Mutating a nanobody against the toxin RelE

The surface this nanobody covered on RelE, an addiction module toxin from the Parcubacteria group, spanned strands and helices, with hydrophobic side chains bordered by lysines and acidic residues. Every structure and binding outcome here was predicted, and none was measured.

Target: MEIIFLPVFKKEIDELPERIRKMAEKKLKIFLKDPFEKSLKTHKLKGNLNWMCFFWINRDYRIGFEIVNKKTVRLYYARIHDKMYKK

Starting nanobody: QVQLQESGGGLVQPGGSLRLSCAASGSLSILVIMGWYRQTPGNQRELVATIAINGITDYADSLKGRFTISRENAENTVYLQMNSLKPEDTAIYYCKYKELRPGFRLYDYWGQGTQVTVSS

Predicted structure:
């Protein structure tokens, strides 16, 4: 699976607290093997953003992503879950 | 740093088979994609096959059913089984690995290439 990091994703990753960023690295490894692995709690966003999914870093933080095709994922956001619908 | 070592190239008759292998060594984070490319003189490198960490494969359309990519997860090794070889398959074959390092950084590594020659 090819992985694409959007510029905003890279910025948001760099802005996370260090402990959250390290948790995100561990979760990304799980995600790359299986985006729907149970511990990720992967869900679609609702409404206009239903083309995007998210998975949990922890209770408070999410990574937003798109499955572009069978071979490619695009990572958009790494942020607190309350901000998943904000640009 | 990841270092790539290729093996299994050589001279083979039309209709024959070869198995290429590429092993990665060094300090290893996550190898997201491993693959094979080939190049003939005067042309750009072209995709042969890739295999992702989750086992998803991709092949160039022209190679349908003749080539099989596989990976050995414990050894950071990728293989290319090449069957029913044709003179048109003559090229330098390169392995390529994409590594995800800590800090969400992606790096590409290329092997030195191994010559495959298909001639009678």
């Amino acid at each position: 699976m090819e992985i694409i990091f959007l510029p905003v994703f890279k910025k948001e990753i760099d802005e996370l607290p260090e402990r959250i960023r390290k948790m995100a690295e561990k979760k990304l490894k799980i995600f790359l093997k299986d985006p729907f692995e149970k511990s990720l709690k992967t869900h679609k966003l609702k409404g206009n953003l239903n083309w995007m999914c998210f998975f949990w870093i922890n209770r408070d933080y999410r990574i937003g992503f798109e499955i572009v095709n069978k071979k490619t994922v695009r990572l958009y956001y790494a942020r607190i879950h309350d901000k998943m619908y904000k640009k | 740093q990841v270092q790539l070592q290729e093996s299994g190239g050589g001279l083979v008759q039309p209709g024959g088979s070869l198995r290429l292998s590429c092993a990665a060594s060094g300090s290893l984070s996550i190898l997201v994609i491993m693959g094979w490319y080939r190049q003939t003189p005067g042309n750009q490198r072209e995709l042969v096959a890739t295999i992702a960490i989750n086992g998803i494969t991709d092949y160039a359309d022209s190679l349908k059913g003749r080539f099989t990519i596989s990976r050995e997860n414990a050894e950071n090794t990728v293989y290319l089984q090449m069957n029913s070889l044709k003179p048109e398959d003559t090229a330098i074959y390169y392995c390529k690995y994409k590594e995800l390092r800590p800090g969400f950084r992606l790096y590409d590594y290329w092997g030195q290439g191994t010559q495959v020659t298909v001639s009678s």

Numbering runs sequentially along each chain, without an antibody scheme. Each mutant was compared with its parent, the best design up to that point.

1. I33->K changed a CDR1 isoleucine that lay against the target's M1 and E2. Predicted affinity improved over the parent. The lysine formed a salt bridge with E2, which probably outweighed the lost packing, including that of the binder's V32 on the target's L32. The mutation was kept.

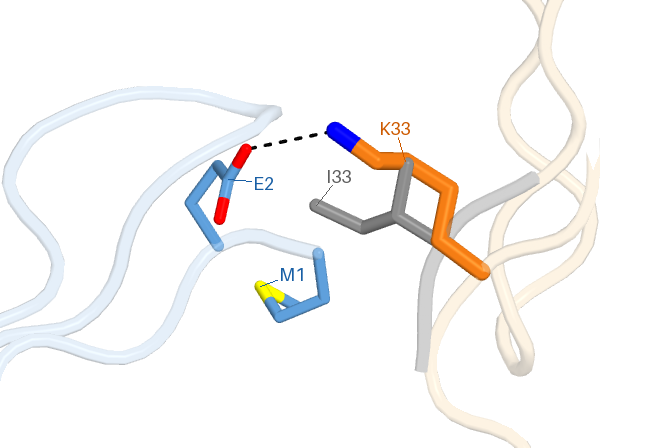
I33->K beside target M1 and E2, with the old side chain gray, the new one orange and target residues blue. Here and below, any dashes link polar atoms that lie close in one sampled model; the description keeps to bonds found in a majority of the models.

2. I53->E replaced a CDR2 residue resting on the target's L32 and K33. The prediction was a severe impairment. No convincing complex emerged, perhaps because a carboxylate suited the leucine poorly, even with a lysine nearby.

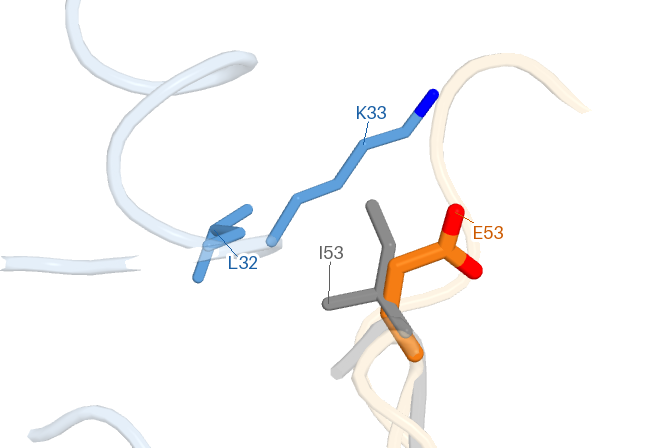
I53->E beside target L32 and K33.

3. N54->D + P102->N altered a CDR2 contact with the target's K33 and a CDR3 proline that grazed its E25. This variant was computed to be a far weaker binder than the parent. It had no reliable placement, and the two effects could not be separated.

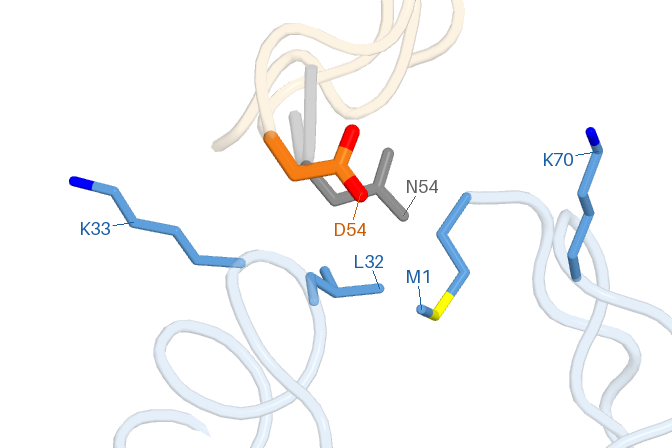
N54->D with target M1, L32, K33 and K70.

4. F104->S removed a CDR3 ring nestled among the target's F5, F9, I13, A24, E25 and L28. The mutant was expected to bind much less avidly. It found no dependable pose, presumably because a small polar serine left this largely hydrophobic pocket unfilled.

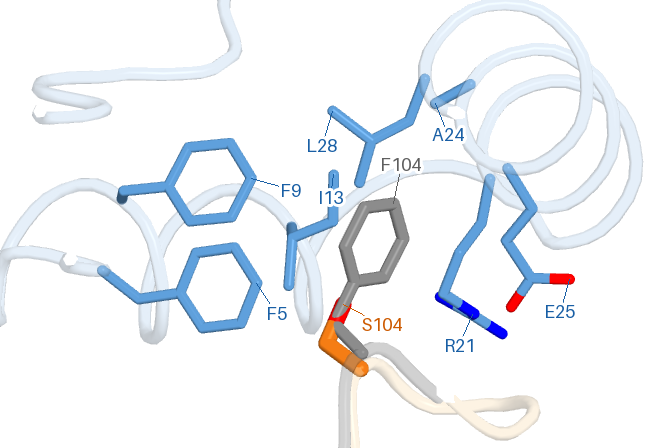
F104->S, overlaid on the parent's pose, among target F5, F9, I13, A24, E25 and L28.

5. D58->Y + L106->K changed a CDR2 aspartate salt-bridged to the target's K71 and a CDR3 leucine against its F5. Modelled affinity was far lower, and the binding position became uncertain. Either losing the charge pair or putting a charge beside F5 could have been responsible.

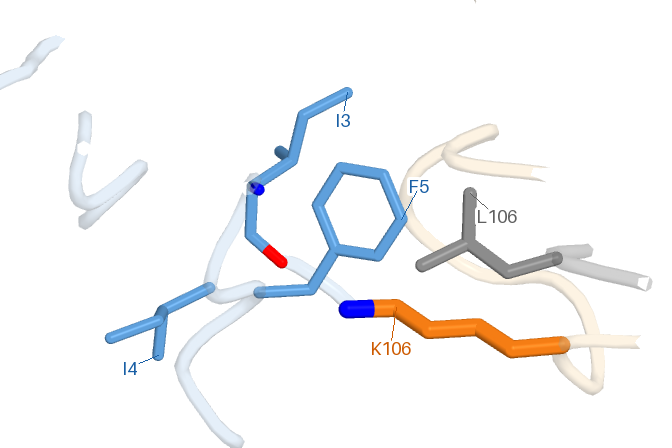
L106->K, overlaid on the parent's pose, near target I3, I4 and F5.

6. N54->F + F104->V replaced both the asparagine against the target's K33 and the ring in the pocket. Predicted affinity diminished sharply. With no trustworthy complex to inspect, neither mutation could be singled out.

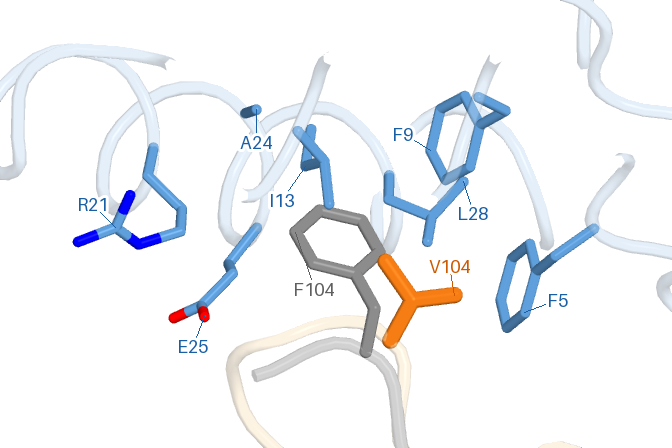
F104->V, overlaid on the parent's pose, among target F5, F9, I13 and their neighbours.

7. F104->I exchanged that same pocket ring for a branched aliphatic chain. The prediction was a wash. Isoleucine reached the same target residues, suggesting that aromaticity was dispensable. The binder's R105 gained a salt bridge with target D14, while its L100 lost touch with target L28. The parent stayed.

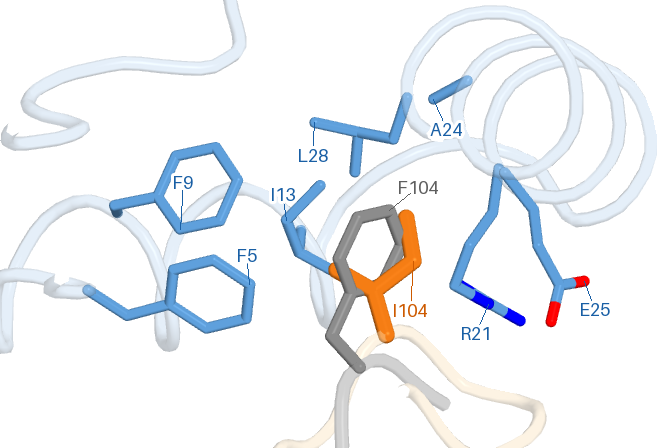
F104->I among target F5, F9, I13, A24, E25 and L28.

8. N54->Y changed only the asparagine against the target's K33. It made a far weaker binder in the model. No credible pose remained, hinting that the site could not take a bulky ring and offering a possible explanation for mutant 6.

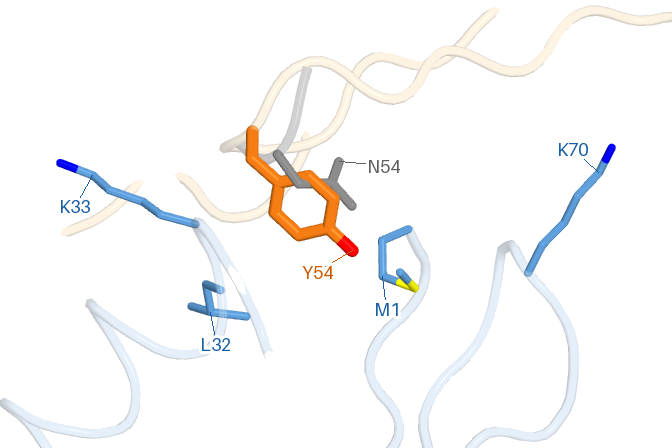
N54->Y with target M1, L32, K33 and K70.

9. I30->F replaced a CDR1 isoleucine touching the target's K29. This mutant was expected to bind more avidly than the parent. The ring kept K29 and also reached target L32 and K33, probably benefiting from the leucine and the nonpolar stems of the lysines. It became the parent.

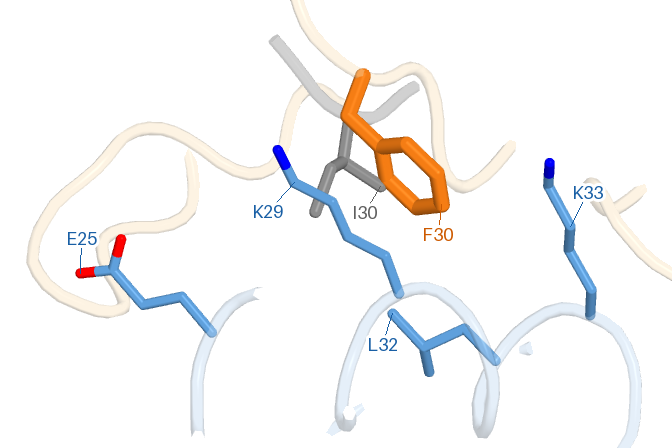
I30->F with target E25, K29, L32 and K33.

10. F30->A + P102->E took away that ring over the target's K29, L32 and K33, along with the proline skimming its E25. Computed affinity was lower. Alanine retained only K29, and the glutamate still just brushed E25. The binder's V32 and L106 also lost target I3, and its A52 lost target M1. Reduced packing was a plausible cause, though charge repulsion may have contributed.

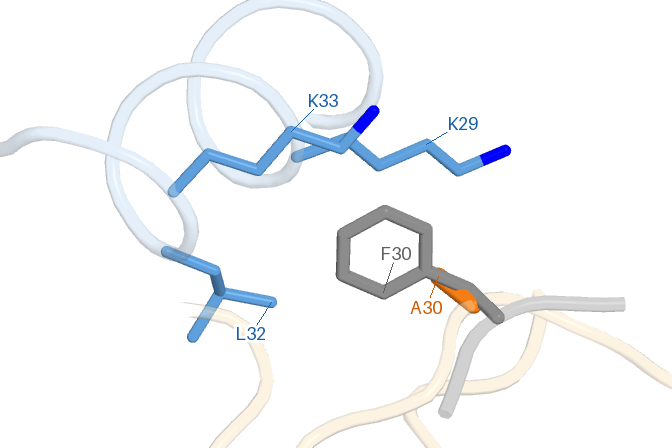
F30->A with target K29, L32 and K33.

11. F30->V + I56->T changed the same ring and a CDR2 isoleucine in faint contact with the target's K70. Predicted affinity fell steeply, leaving no convincing pose. Both mutations reduced hydrophobic bulk, but the milder loss with alanine suggested that shrinking position 30 was not the whole story.

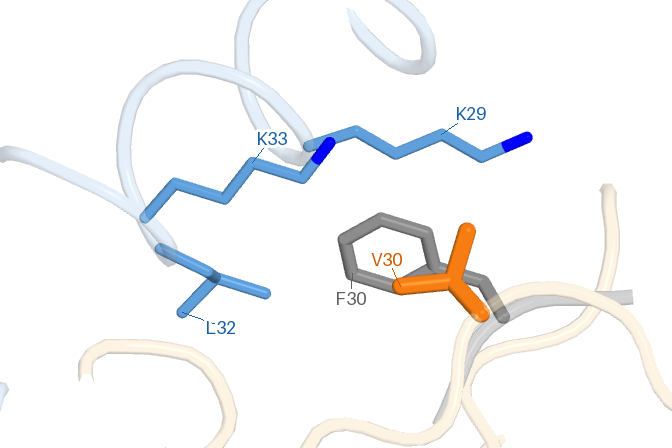
F30->V, overlaid on the parent's pose, with target K29, L32 and K33.

12. K33->S + F104->V replaced the binder lysine paired with target E2 and the phenylalanine in the pocket. The prediction was an improvement. Serine made no lasting contact, while valine held target F5, F9, I13 and E25 but no longer A24 or L28. The binder's R105 bridged to target D14, and its V32 moved from target I3 to L32. That bridge had also appeared with isoleucine, so a smaller hydrophobe may have let the loop resettle. Neither mutation could be credited alone, and both were kept.

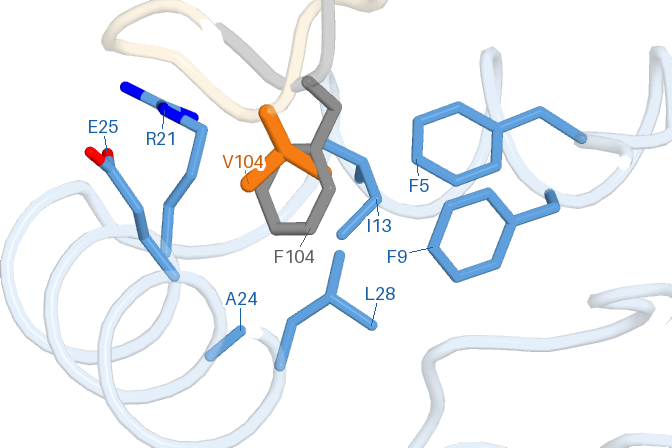
F104->V among target F5, F9, I13 and their neighbours.

13. T57->R + Y107->E changed a CDR2 residue with a backbone hydrogen bond to the target's K71 and a CDR3 tyrosine with no persistent target contact. This variant was modelled as a stronger binder. Arginine only grazed K71 and glutamate made no stable contact, so the contacts did not explain the gain. Both were carried forward.

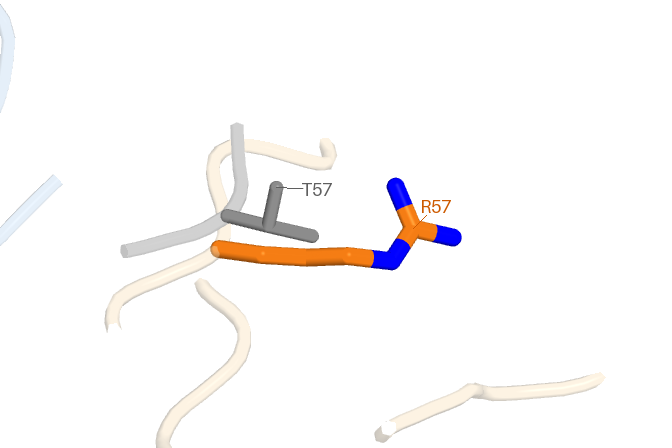
Close-up of T57->R, with no target residue near enough to draw.

14. N54->I replaced an asparagine that, in this parent, both leaned on target K33 and hydrogen-bonded to the backbone of target M1. The mutant was expected to bind far less avidly. It had no reliable pose. Isoleucine could not supply that bond, and the failures with aspartate, phenylalanine and tyrosine also fitted a need for a compact, neutral amide.

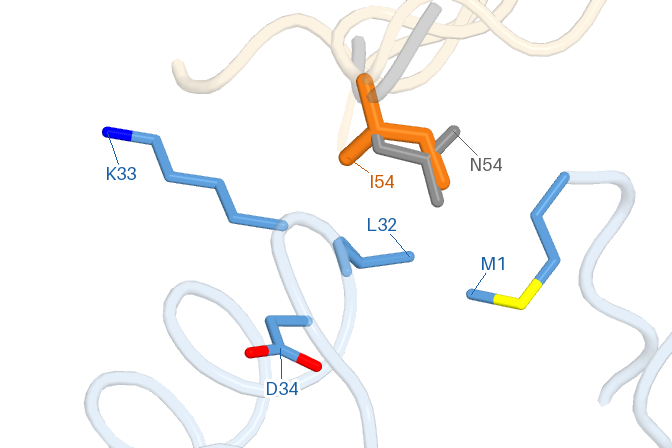
N54->I, overlaid on the parent's pose, with target M1, L32, K33 and D34.

15. I53->V + L100->F altered the CDR2 contact with target L32 and a CDR3 leucine against target F5 and L28. Computed affinity was much lower. Yet valine touched target L32 and K33, and phenylalanine added L32 to the leucine's partners. These contacts did not account for the loss, although the larger ring may have fitted poorly.

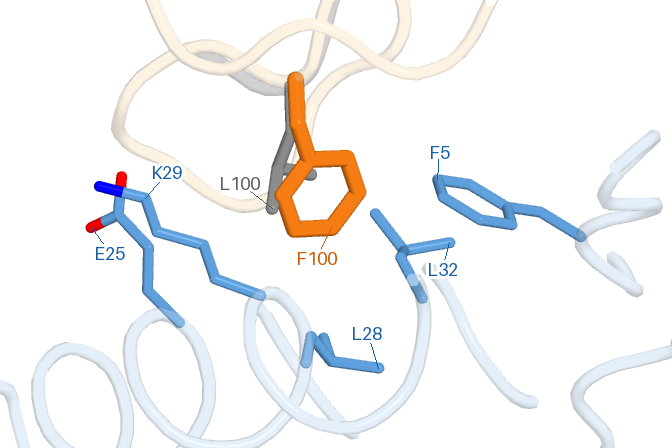
L100->F with target F5, E25, L28, K29 and L32.

16. F30->W enlarged the ring lying on the target's K29, L32 and K33. Predicted affinity diminished greatly. Tryptophan kept the lysines but lost L32, suggesting that its larger ring could not settle against the leucine.

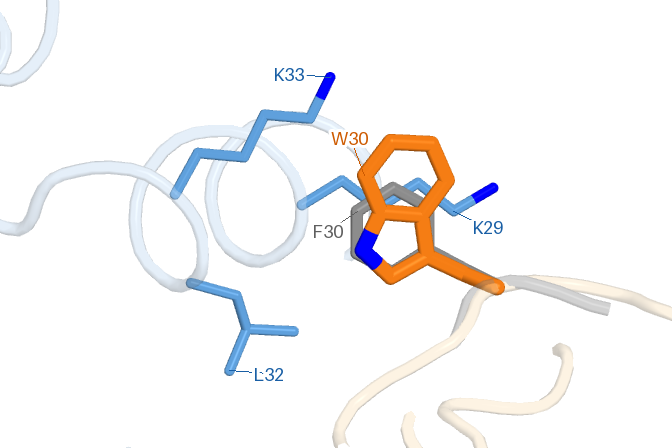
F30->W with target K29, L32 and K33.

17. F30->D + D58->A replaced that phenylalanine and the aspartate paired with target K71. The prediction was an impairment. The new aspartate formed a salt bridge with target K29 but missed L32 and K33, while alanine touched K71 without a charge pair. The new bridge apparently did not repay the combined losses.

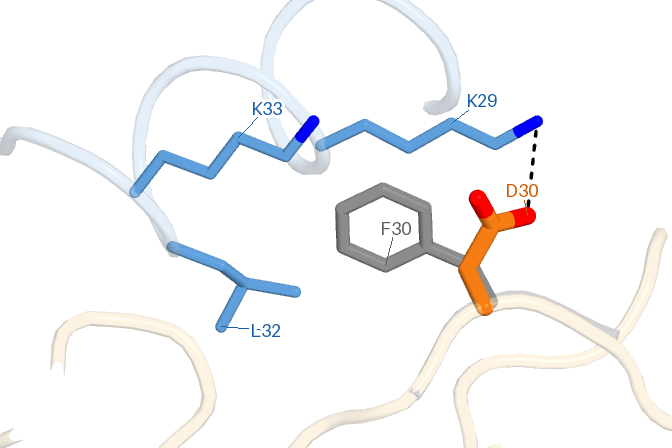
F30->D with target K29, L32 and K33.

The best design was mutant 13, carrying I30->F + I33->S + T57->R + F104->V + Y107->E relative to the start. It had a confidently modelled interface and was predicted to bind far better than the starting nanobody.

Final nanobody: QVQLQESGGGLVQPGGSLRLSCAASGSLSFLVSMGWYRQTPGNQRELVATIAINGIRDYADSLKGRFTISRENAENTVYLQMNSLKPEDTAIYYCKYKELRPGVRLEDYWGQGTQVTVSS

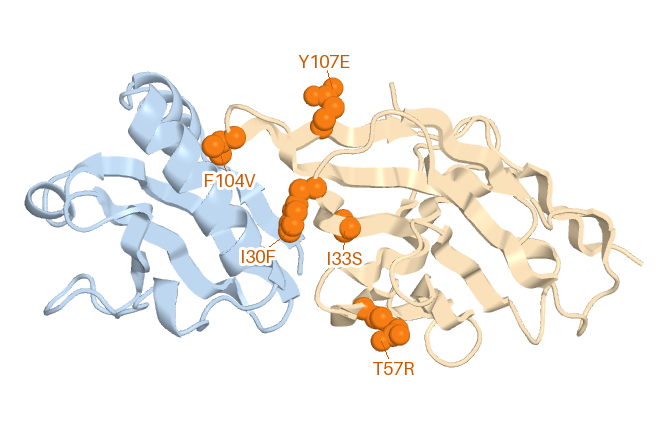
The final complex, with RelE pale blue, the nanobody pale orange and side chains that differ from the start as orange spheres.

On this target, the predictions favored hydrophobic side chains of the right size. Binder position 104 needed a nonpolar residue against target F5, F9 and I13, and phenylalanine, isoleucine and valine each served in some background. Position 30 did best with phenylalanine, spanning target K29, L32 and K33. The binder's I53 covered target L32, and its L100 and L106 flanked target F5, although those leucines were only changed alongside other residues.

Among polar contacts, the predictions favored keeping the binder's N54 by target M1 and K33. The final design also paired binder D58 with target K71 and binder R105 with target D14, whereas the bridge from position 33 to target E2 proved dispensable. The clearest things to avoid were serine at 104, glutamate at 53, tryptophan at 30, and bulky or hydrophobic replacements at 54.